A minibinder for the MOSC domain of molybdenum cofactor sulfurase 2

The starting design is a 71-residue minibinder that lays its N-terminal loop, a sheet and a helix against the MOSC domain of molybdenum cofactor sulfurase 2 from Culex quinquefasciatus. All structures and binding effects here are computed, not measured, and may be mistaken.

Target sequence: QSDDEARTLRKSTTEIALSNQAQFLLINQASVRWLADLVPDWDDLSQEPTLESLVDRFRGNLIIDSVKPLEESSWTQLRIGPLEFSVDGPCSRCQMICIDQSSGTRTAEPLRTIAREFKGKMRFGIYLSHVKSLEGSDEKLLHCGSPLQVV

Starting binder: PPRVRLGPLPDGSVLVQIAGVEVEVSLSPDGREAALLFDDGSDRVILIVPIETDDPDADIEAAFRRFLRNR

Co-folded model of the target and the binder:
């Protein structure tokens, strides 16, 4: 609307292009719960994170809670509400998920347990890309609470 | 079937203001679509818009303003 809004958007779009990040990261709360249950010791100096805070450490923008933990690792194509997505692959994780977001306290977990359970592969969560429909150019809307179906 | 919640945006998305609404924006890797995450007054939603010109900022702003007019 104003030049200031246009300039702000332009700067932000340039920053996005430089980041080269995947568009969507899906985190399954059932899988996070499974992982948390396997952590043997969250260190003497830190409190065990709540499930909600641990989920937040993975920084997913699409969060589900499926019946079976880890089932998302086999998914290749999904429908969420009116939108279709392909799975690009697992998300590589680093020490950033070991930092309590509220306190800044750093531990070895949950990354150490991920490495142990996945034979050294520090991967958790799946990246998704939207699959454009052939039918039209209409904008598509995804609401919080939309159902997920494995295709 | 499981239901999807919309969580915090991953690092690398950007936050902008369009028509007084705070919108988090990401681009597809090929740059041909944008995902716009915002609060529509009651819930968080994602709107997928096409990038059809060599000016993605203009495409995003125009599509979002059109969405606001038509809802």
């Amino acid at each position: 609307q104003s030049d200031d809004e246009a300039r702000t958007l332009r700067k932000s779009t340039t920053e996005i292009a430089l980041s080269n990040q995947a568009q969507f990261l899906l985190i399954n709360q059932a899988s996070v719960r499974w992982l948390a249950d396997l952590v043997p010791d969250w260190d003497d100096l830190s409190q065990e994170p709540t499930l909600e805070s641990l989920v937040d450490r993975f920084r997913g923008n699409l969060i589900i809670d499926s019946v079976k933990p880890l089932e998302e690792s086999s998914w290749t194509q999904l429908r969420i509400g009116p939108l279709e997505f392909s799975v690009d692959g697992p998300c590589s994780r680093c020490q950033m998920i070991c930092i309590d977001q509220s306190s800044g306290t750093r531990t070895a977990e949950p990354l150490r347990t991920i490495a142990r359970e996945f034979k050294g592969k520090m991967r958790f969560g799946i990246y998704l890309s939207h699959v454009k429909s052939l039918e039209g150019s209409d904008e598509k809307l995804l609401h919080c609470g939309s159902p997920l179906q494995v295709v | 079937p499981p239901r999807v919640r919309l969580g915090p945006l991953p690092d690398g998305s950007v936050l902008v203001q369009i028509a007084g609404v705070e919108v988090e924006v990401s681009l597809s890797p090929d740059g041909r679509e944008a995902a716009l995450l915002f609060d529509d007054g009651s819930d968080r939603v994602i709107l997928i818009v096409p990038i059809e010109t060599d000016d993605p900022d203009a495409d995003i702003e125009a599509a979002f303003r059109r969405f606001l007019r038509n809802r």

The binder's N-terminal loop makes backbone hydrogen bonds with the target, setting Val4 among target Leu62, Ile64, Ile80 and Leu148. Its fourth strand runs along target Lys140 to Cys144, with binder Ile46 resting on target Phe24. Binder Asp11 and Arg66 form salt bridges to target Arg59 and Glu139, respectively. Each step makes replacements in the current lead, the best binder so far.

Step 1. With tryptophan in place of Leu6 and tyrosine in place of Leu47, predicted affinity holds steady. Trp6 keeps the leucine's contacts with target Leu142 and Cys144 and adds Leu62 and His143, while Tyr47 reaches target Lys140 as well as Leu141. The salt bridge from binder Arg66 is lost, perhaps offsetting the extra packing. The starting design remains the lead.

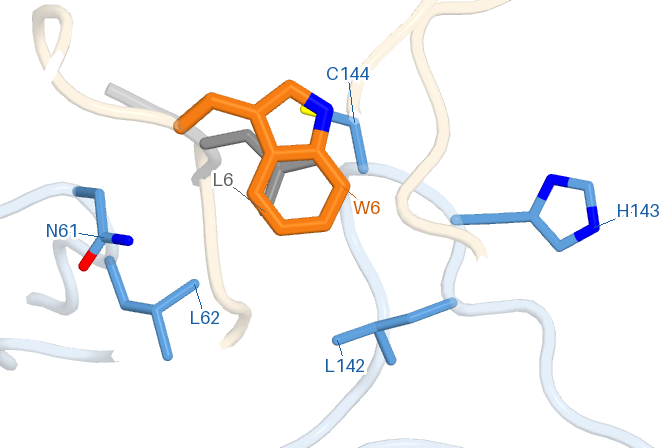
Tryptophan (orange) in place of Leu6 (gray), with target Leu62, Leu142, His143 and Cys144 in blue. These views use one predicted model apiece and draw its polar contacts as dashes; some don't hold up in repeat predictions, and the text doesn't count them.

Step 2. Glutamate in place of Ala19 amounts to a neutral change in predicted binding. The alanine only grazes target Glu5, and the glutamate finds no lasting partner, so this loop position seems peripheral. The replacement is dropped.

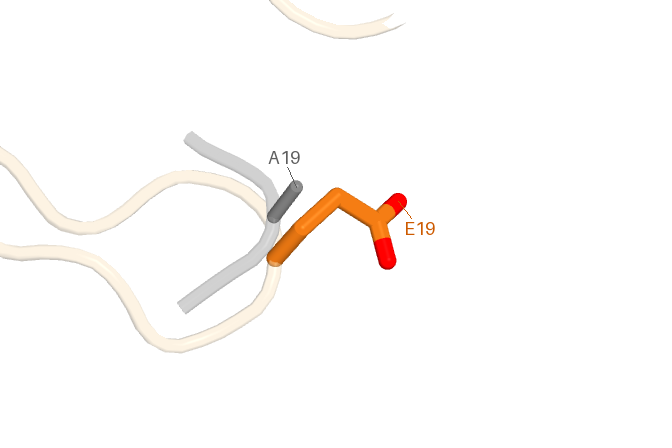
Glutamate in place of Ala19, with no target residue near enough to draw.

Step 3. Predicted binding with phenylalanine in place of Leu6 and aspartate in place of Ile46 is far worse than that of the current lead. The variant cannot be placed reliably, so there are no new contacts to read. Ile46 lies on target Phe24 in a strand bonded to target Leu142, where burying a carboxylate would probably be costly, but this step cannot separate the two replacements. Neither is kept.

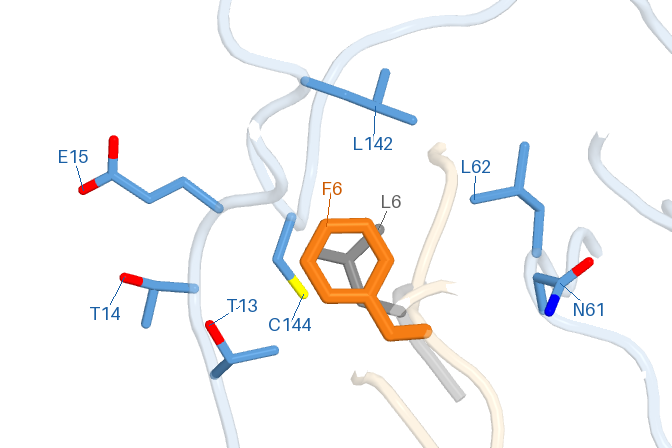
Phenylalanine in place of Leu6, with target residues including Leu62, Leu142 and Cys144.

Step 4. Putting arginine in place of Leu9 and leucine in place of Ile18 improves predicted affinity. The contacts do little to explain why. Binder Leu9 brushes target Arg59 and Asn61, whereas Arg9 has no settled partner here, and Leu18 only skims target Glu5 and Leu9, where the isoleucine has no stable contact. Elsewhere, binder Ser26 comes to rest on target Gln23. Both replacements go forward in the new lead.

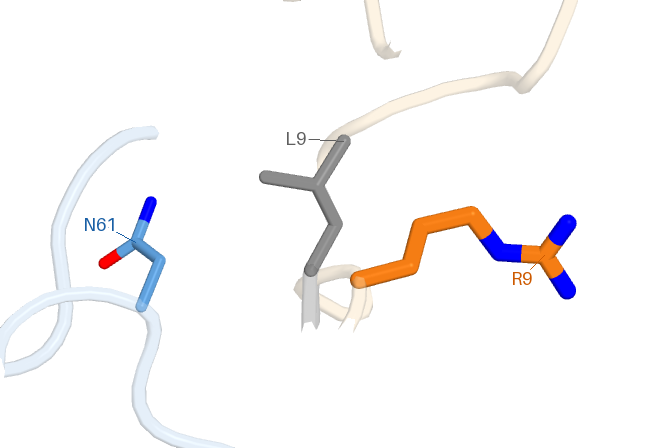
Arginine in place of Leu9, with target Asn61.

Step 5. The variant with glutamine in place of Val16 and serine in place of Ala35 is predicted to associate about as readily as the current lead. Ser35 preserves the contact with target Phe24 and adds a hydrogen bond to target Gln23. Gln16 gives up the valine's packing against target Leu9, so gain and loss may cancel. The lead is unchanged.

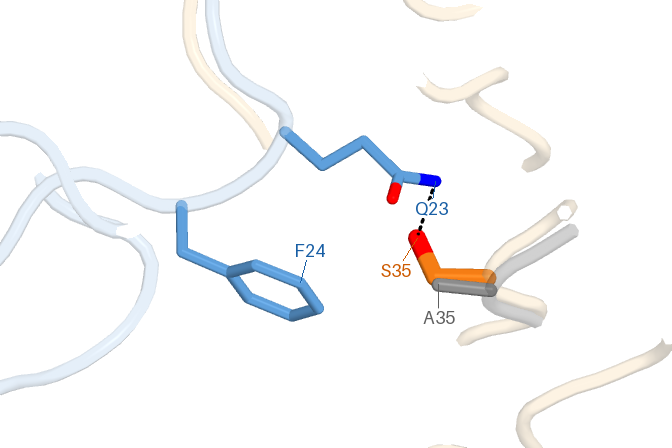
Serine in place of Ala35, with target Gln23 and Phe24.

Step 6. With isoleucine in place of Pro2 and glutamine in place of Glu33, the binder is expected to bind about as tightly. Ile2 retains the contacts with target Ser66 and Leu148 and extends to Ile64 and Trp75. Gln33 hydrogen-bonds to target His130 as the glutamate does, suggesting that this bond needs no charge. Neither is adopted.

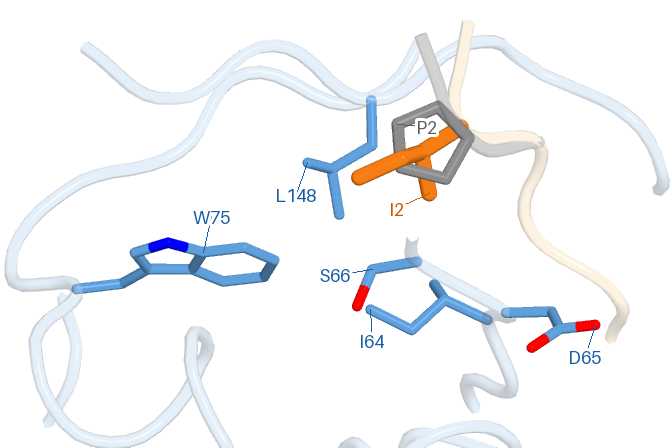
Isoleucine in place of Pro2, with target Ile64, Ser66, Trp75 and Leu148.

Step 7. The binder takes valine in place of Gly12, glutamine in place of Val16 and serine in place of Ala35, and its predicted affinity rises. Val12 sits against target Gln21, which the glycine hardly reaches. Gln16 again loses target Leu9, and Ser35 only brushes target Gln23 and Phe24. Since those two were neutral together in step 5, the valine probably makes the difference, perhaps by adding packing and restraining a flexible loop. All three enter the lead.

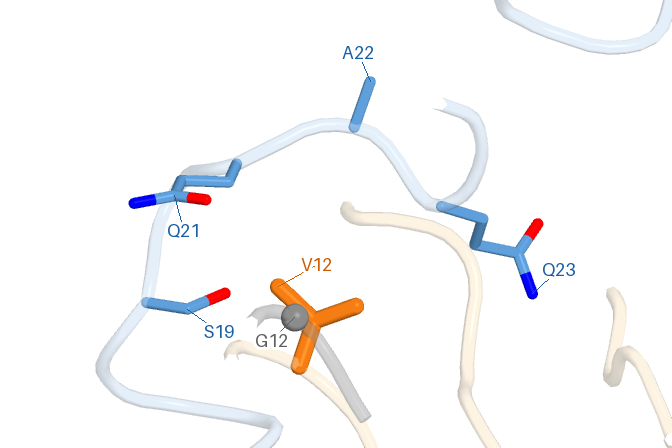
Valine in place of Gly12, with target Ser19, Gln21, Ala22 and Gln23.

Step 8. Glutamine in place of Pro1 and arginine in place of Gly7 add up to a neutral change in modelled binding. Gln1 lies on target Pro147 as the proline does. Arg7 keeps the backbone bond to target Asn61 and gains a salt bridge to target Asp56 and a hydrogen bond to target Gln101. The cost of desolvating and ordering a long side chain may absorb those gains. The lead stands.

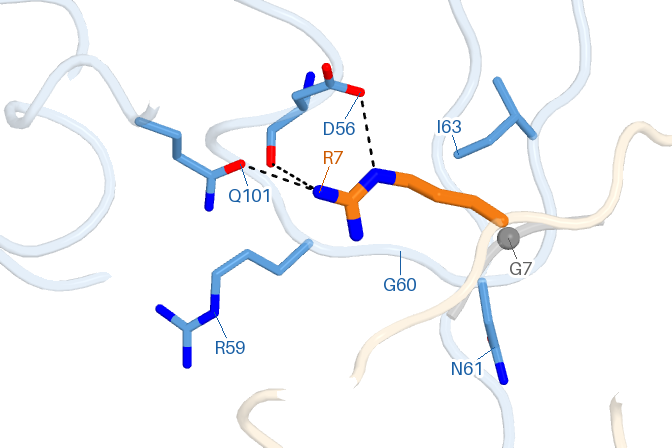
Arginine in place of Gly7, with target Asp56, Asn61, Ile63 and Gln101.

Step 9. Computed binding with isoleucine in place of Leu27 is slightly better than that of the current lead. The leucine touches target Ile16, and the isoleucine adds target Thr13. A beta-branched side chain suits a strand and may fit this target helix a little more closely. Ile27 is carried forward.

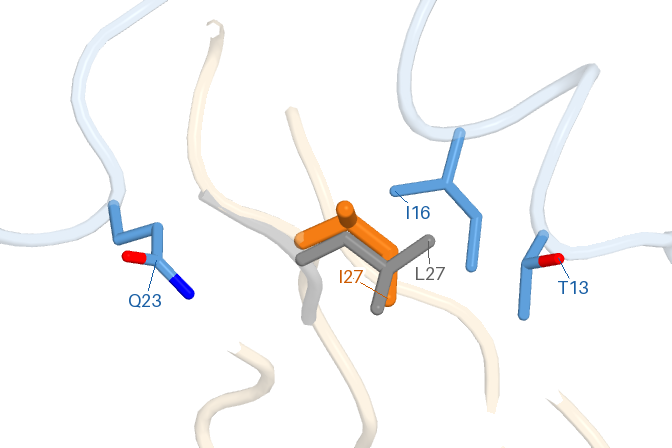
Isoleucine in place of Leu27, with target Thr13, Ile16 and Gln23.

Step 10. Valine in place of Arg9 greatly weakens predicted affinity. In the current lead, Arg9 hydrogen-bonds to the backbone of target Ala22 and lies against target Leu25 and Asn61. Valine makes none of these contacts, and binder Leu6 and Val12 lose their hold on target Leu142 and Gln21, respectively. This single replacement suggests that the arginine's reach and polar tip help seat the whole loop. Arg9 stays.

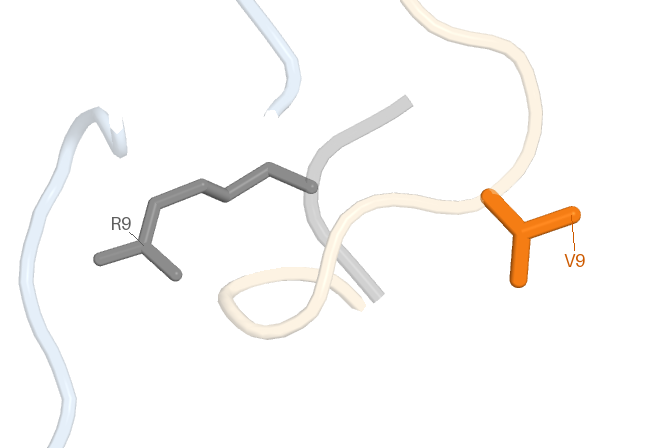
Valine in place of Arg9, with the old binder laid onto the new pose and no target residue near enough to draw.

Step 11. A variant with isoleucine in place of Pro2, arginine in place of Gly7 and glutamate in place of Asp11 is modelled to associate about as readily as the current lead. Ile2 again adds target Ile64 and Trp75, Arg7 forms salt bridges with target Glu52 and Asp56, and Glu11 preserves the one to target Arg59. The added contacts bring no evident benefit, and the variant is set aside.

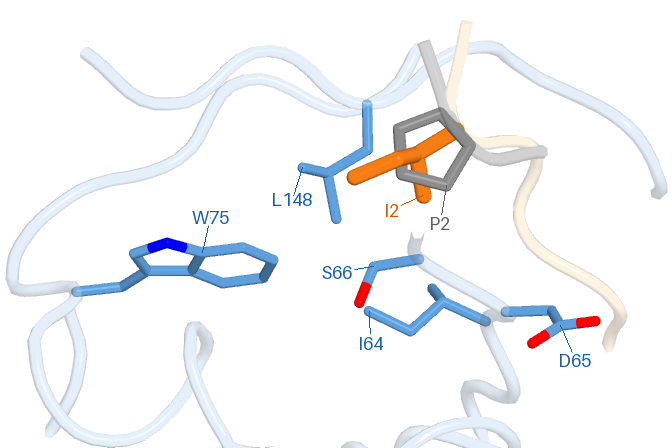
Isoleucine in place of Pro2, with target Ile64, Ser66, Trp75 and Leu148.

Step 12. With tryptophan in place of Pro1 and histidine in place of Ser26, the binder is expected to bind far less tightly. Trp1 leaves target Pro147 for Trp75, Leu148, Gln149 and Val150. His26 trades the serine's hydrogen bonding with target Gln23 for a bond to that residue's backbone. Binder Leu6 loses its packing, and Arg9 its bond to target Ala22. Either larger side chain could be shifting the binder, and both are discarded.

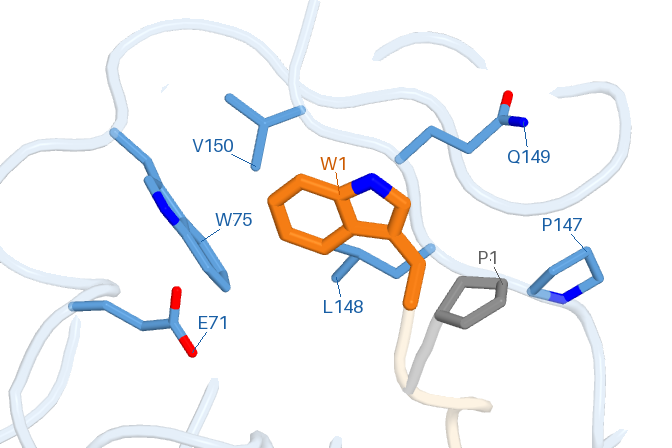
Tryptophan in place of Pro1, with target Trp75 and Pro147 to Val150.

Step 13. The binder receives leucine in place of Arg9, valine in place of Gln16 and phenylalanine in place of Ile48, and its predicted affinity falls sharply. Phe48 keeps the backbone bond to target Lys140 and reaches a hydrophobic patch including target Phe24, Leu83 and Phe85, while position 16 stays marginal. Binder Leu9, however, loses the arginine's bond to target Ala22, and the salt bridge from binder Asp11 disappears. Step 10 makes the loss of Arg9 the likeliest cause, leaving the effect of Phe48 unknown. None is kept.

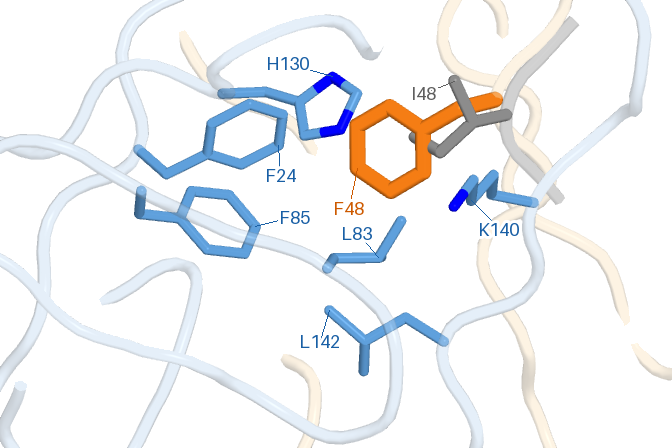
Phenylalanine in place of Ile48, with target Phe24, Leu83, Phe85, His130, Lys140 and Leu142.

Step 14. Arginine in place of Gln16 comes out as neutral for predicted binding. The glutamine scarcely meets target Arg10, while the arginine hydrogen-bonds to the backbone of target Thr13. Binder Val14 changes partners and Ile27 loses its contact with target Thr13, which may offset the new bond. The lead keeps Gln16.

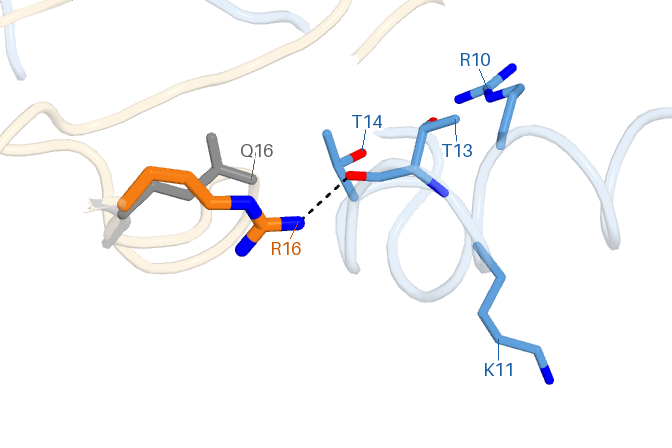
Arginine in place of Gln16, with target Arg10, Lys11, Thr13 and Thr14.

Step 15. Predicted binding with arginine in place of Gly7, now on its own, is on par with that of the current lead. The backbone bond to target Asn61 persists, and the side chain again pairs with target Asp56. A salt bridge that must compete with water often yields little, which may be the case here. Gly7 remains.

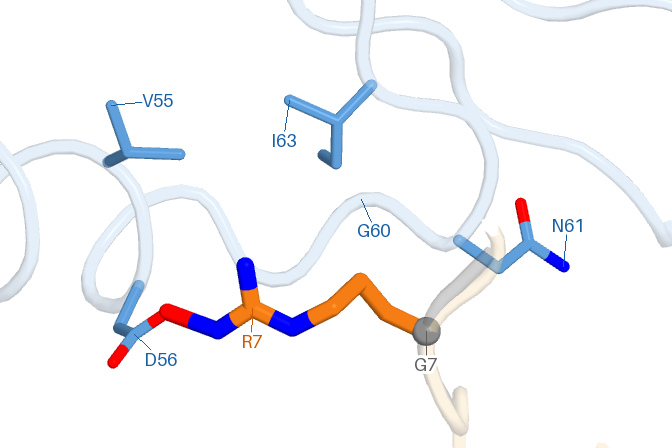
Arginine in place of Gly7, with target Asp56, Asn61 and Ile63.

Step 16. Putting isoleucine in place of Pro2, phenylalanine in place of Leu6 and leucine in place of Ile27 leaves predicted affinity much as it is. Ile2 reaches target Ile64 and Trp75 once more, Phe6 adds target Leu62 and His143, and Leu27 holds both target Thr13 and Ile16. Because Phe6 is tolerated here, Asp46 becomes the probable cause of the loss in step 3. The lead does not change.

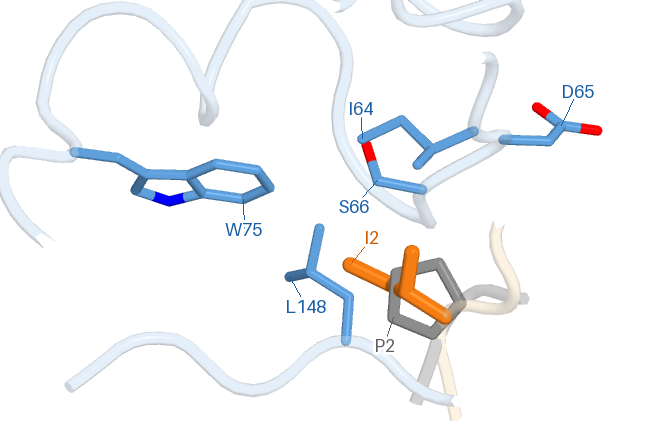
Isoleucine in place of Pro2, with target Ile64, Ser66, Trp75 and Leu148.

Step 17. The variant carrying leucine in place of Gly7 and tyrosine in place of Arg66 is predicted to associate about as readily as the current lead. Leu7 keeps the backbone bond to target Asn61 and leans on target Ile63. Tyr66 forfeits the salt bridge to target Glu139, so either that bridge matters little or the leucine compensates. Neither goes forward.

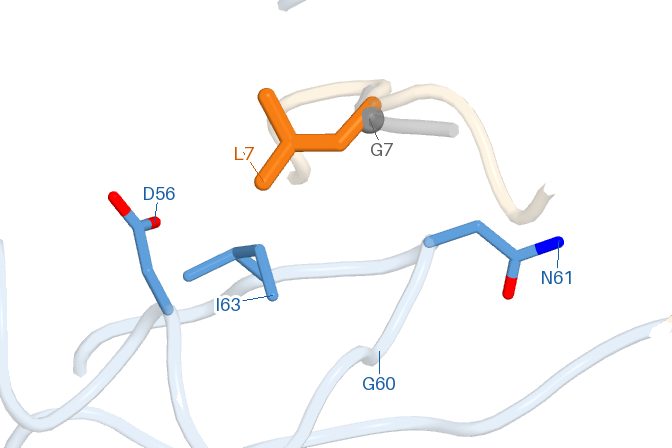
Leucine in place of Gly7, with target Asp56, Gly60, Asn61 and Ile63.

Step 18. With glutamate in place of Asp11 and threonine in place of Pro50, the binder is expected to bind about as tightly as before. Glu11 maintains the salt bridge to target Arg59, so either acid seems to serve. Thr50 hydrogen-bonds to target Lys140, whereas the proline only skirts target Ser137 and Glu139, but binder Ile27 slips off target Thr13. The current lead is retained.

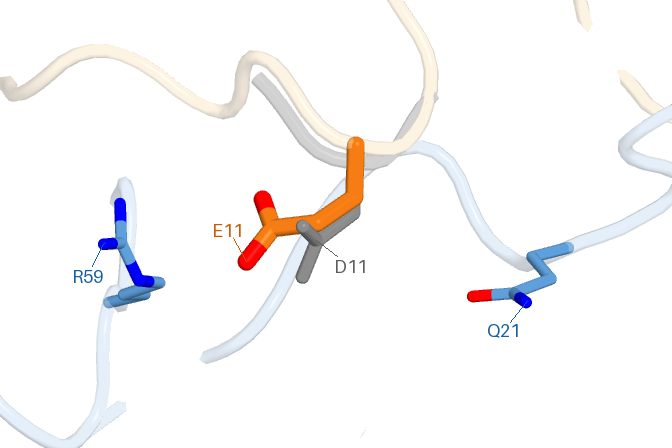
Glutamate in place of Asp11, with target Gln21 and Arg59.

The best design overall is the lead from step 9, carrying Arg9, Val12, Gln16, Leu18, Ile27 and Ser35. It is predicted to bind far better than the start, with a confidently modelled interface.

Final binder: PPRVRLGPRPDVSVLQQLAGVEVEVSISPDGREASLLFDDGSDRVILIVPIETDDPDADIEAAFRRFLRNR

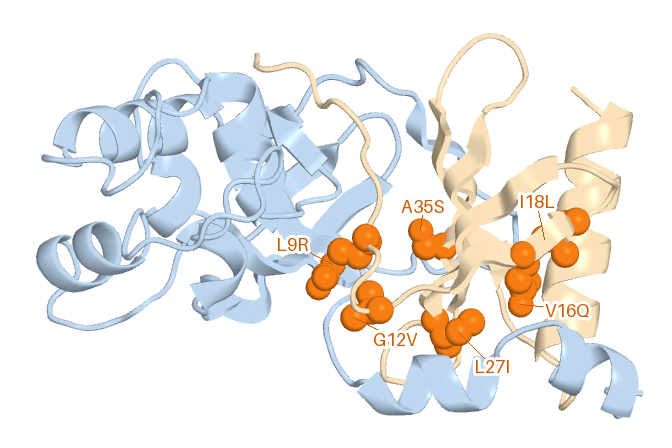
The final complex, with the target in pale blue, the binder in pale orange and the side chains that differ from the start as orange spheres.

The predictions favor a binder that pairs its backbone with the target through both the N-terminal loop and the fourth strand, with hydrophobic side chains at binder positions 4, 6 and 46. On that base they favor arginine at 9, reaching the backbone of target Ala22, valine at 12 against target Gln21 and, slightly, isoleucine at 27 against target Thr13 and Ile16. Either acid at 11 can meet target Arg59, and position 6 accepts aromatic rings.

The predictions argue against an aliphatic residue in place of Arg9 and, less directly, against an acid at 46 or added bulk at 1 and 26 together. Larger side chains at 2, 6 and 7 add contacts without improving predicted binding in the variants tried, so keeping the loop from 6 to 12 seated appears to matter more than enlarging the interface.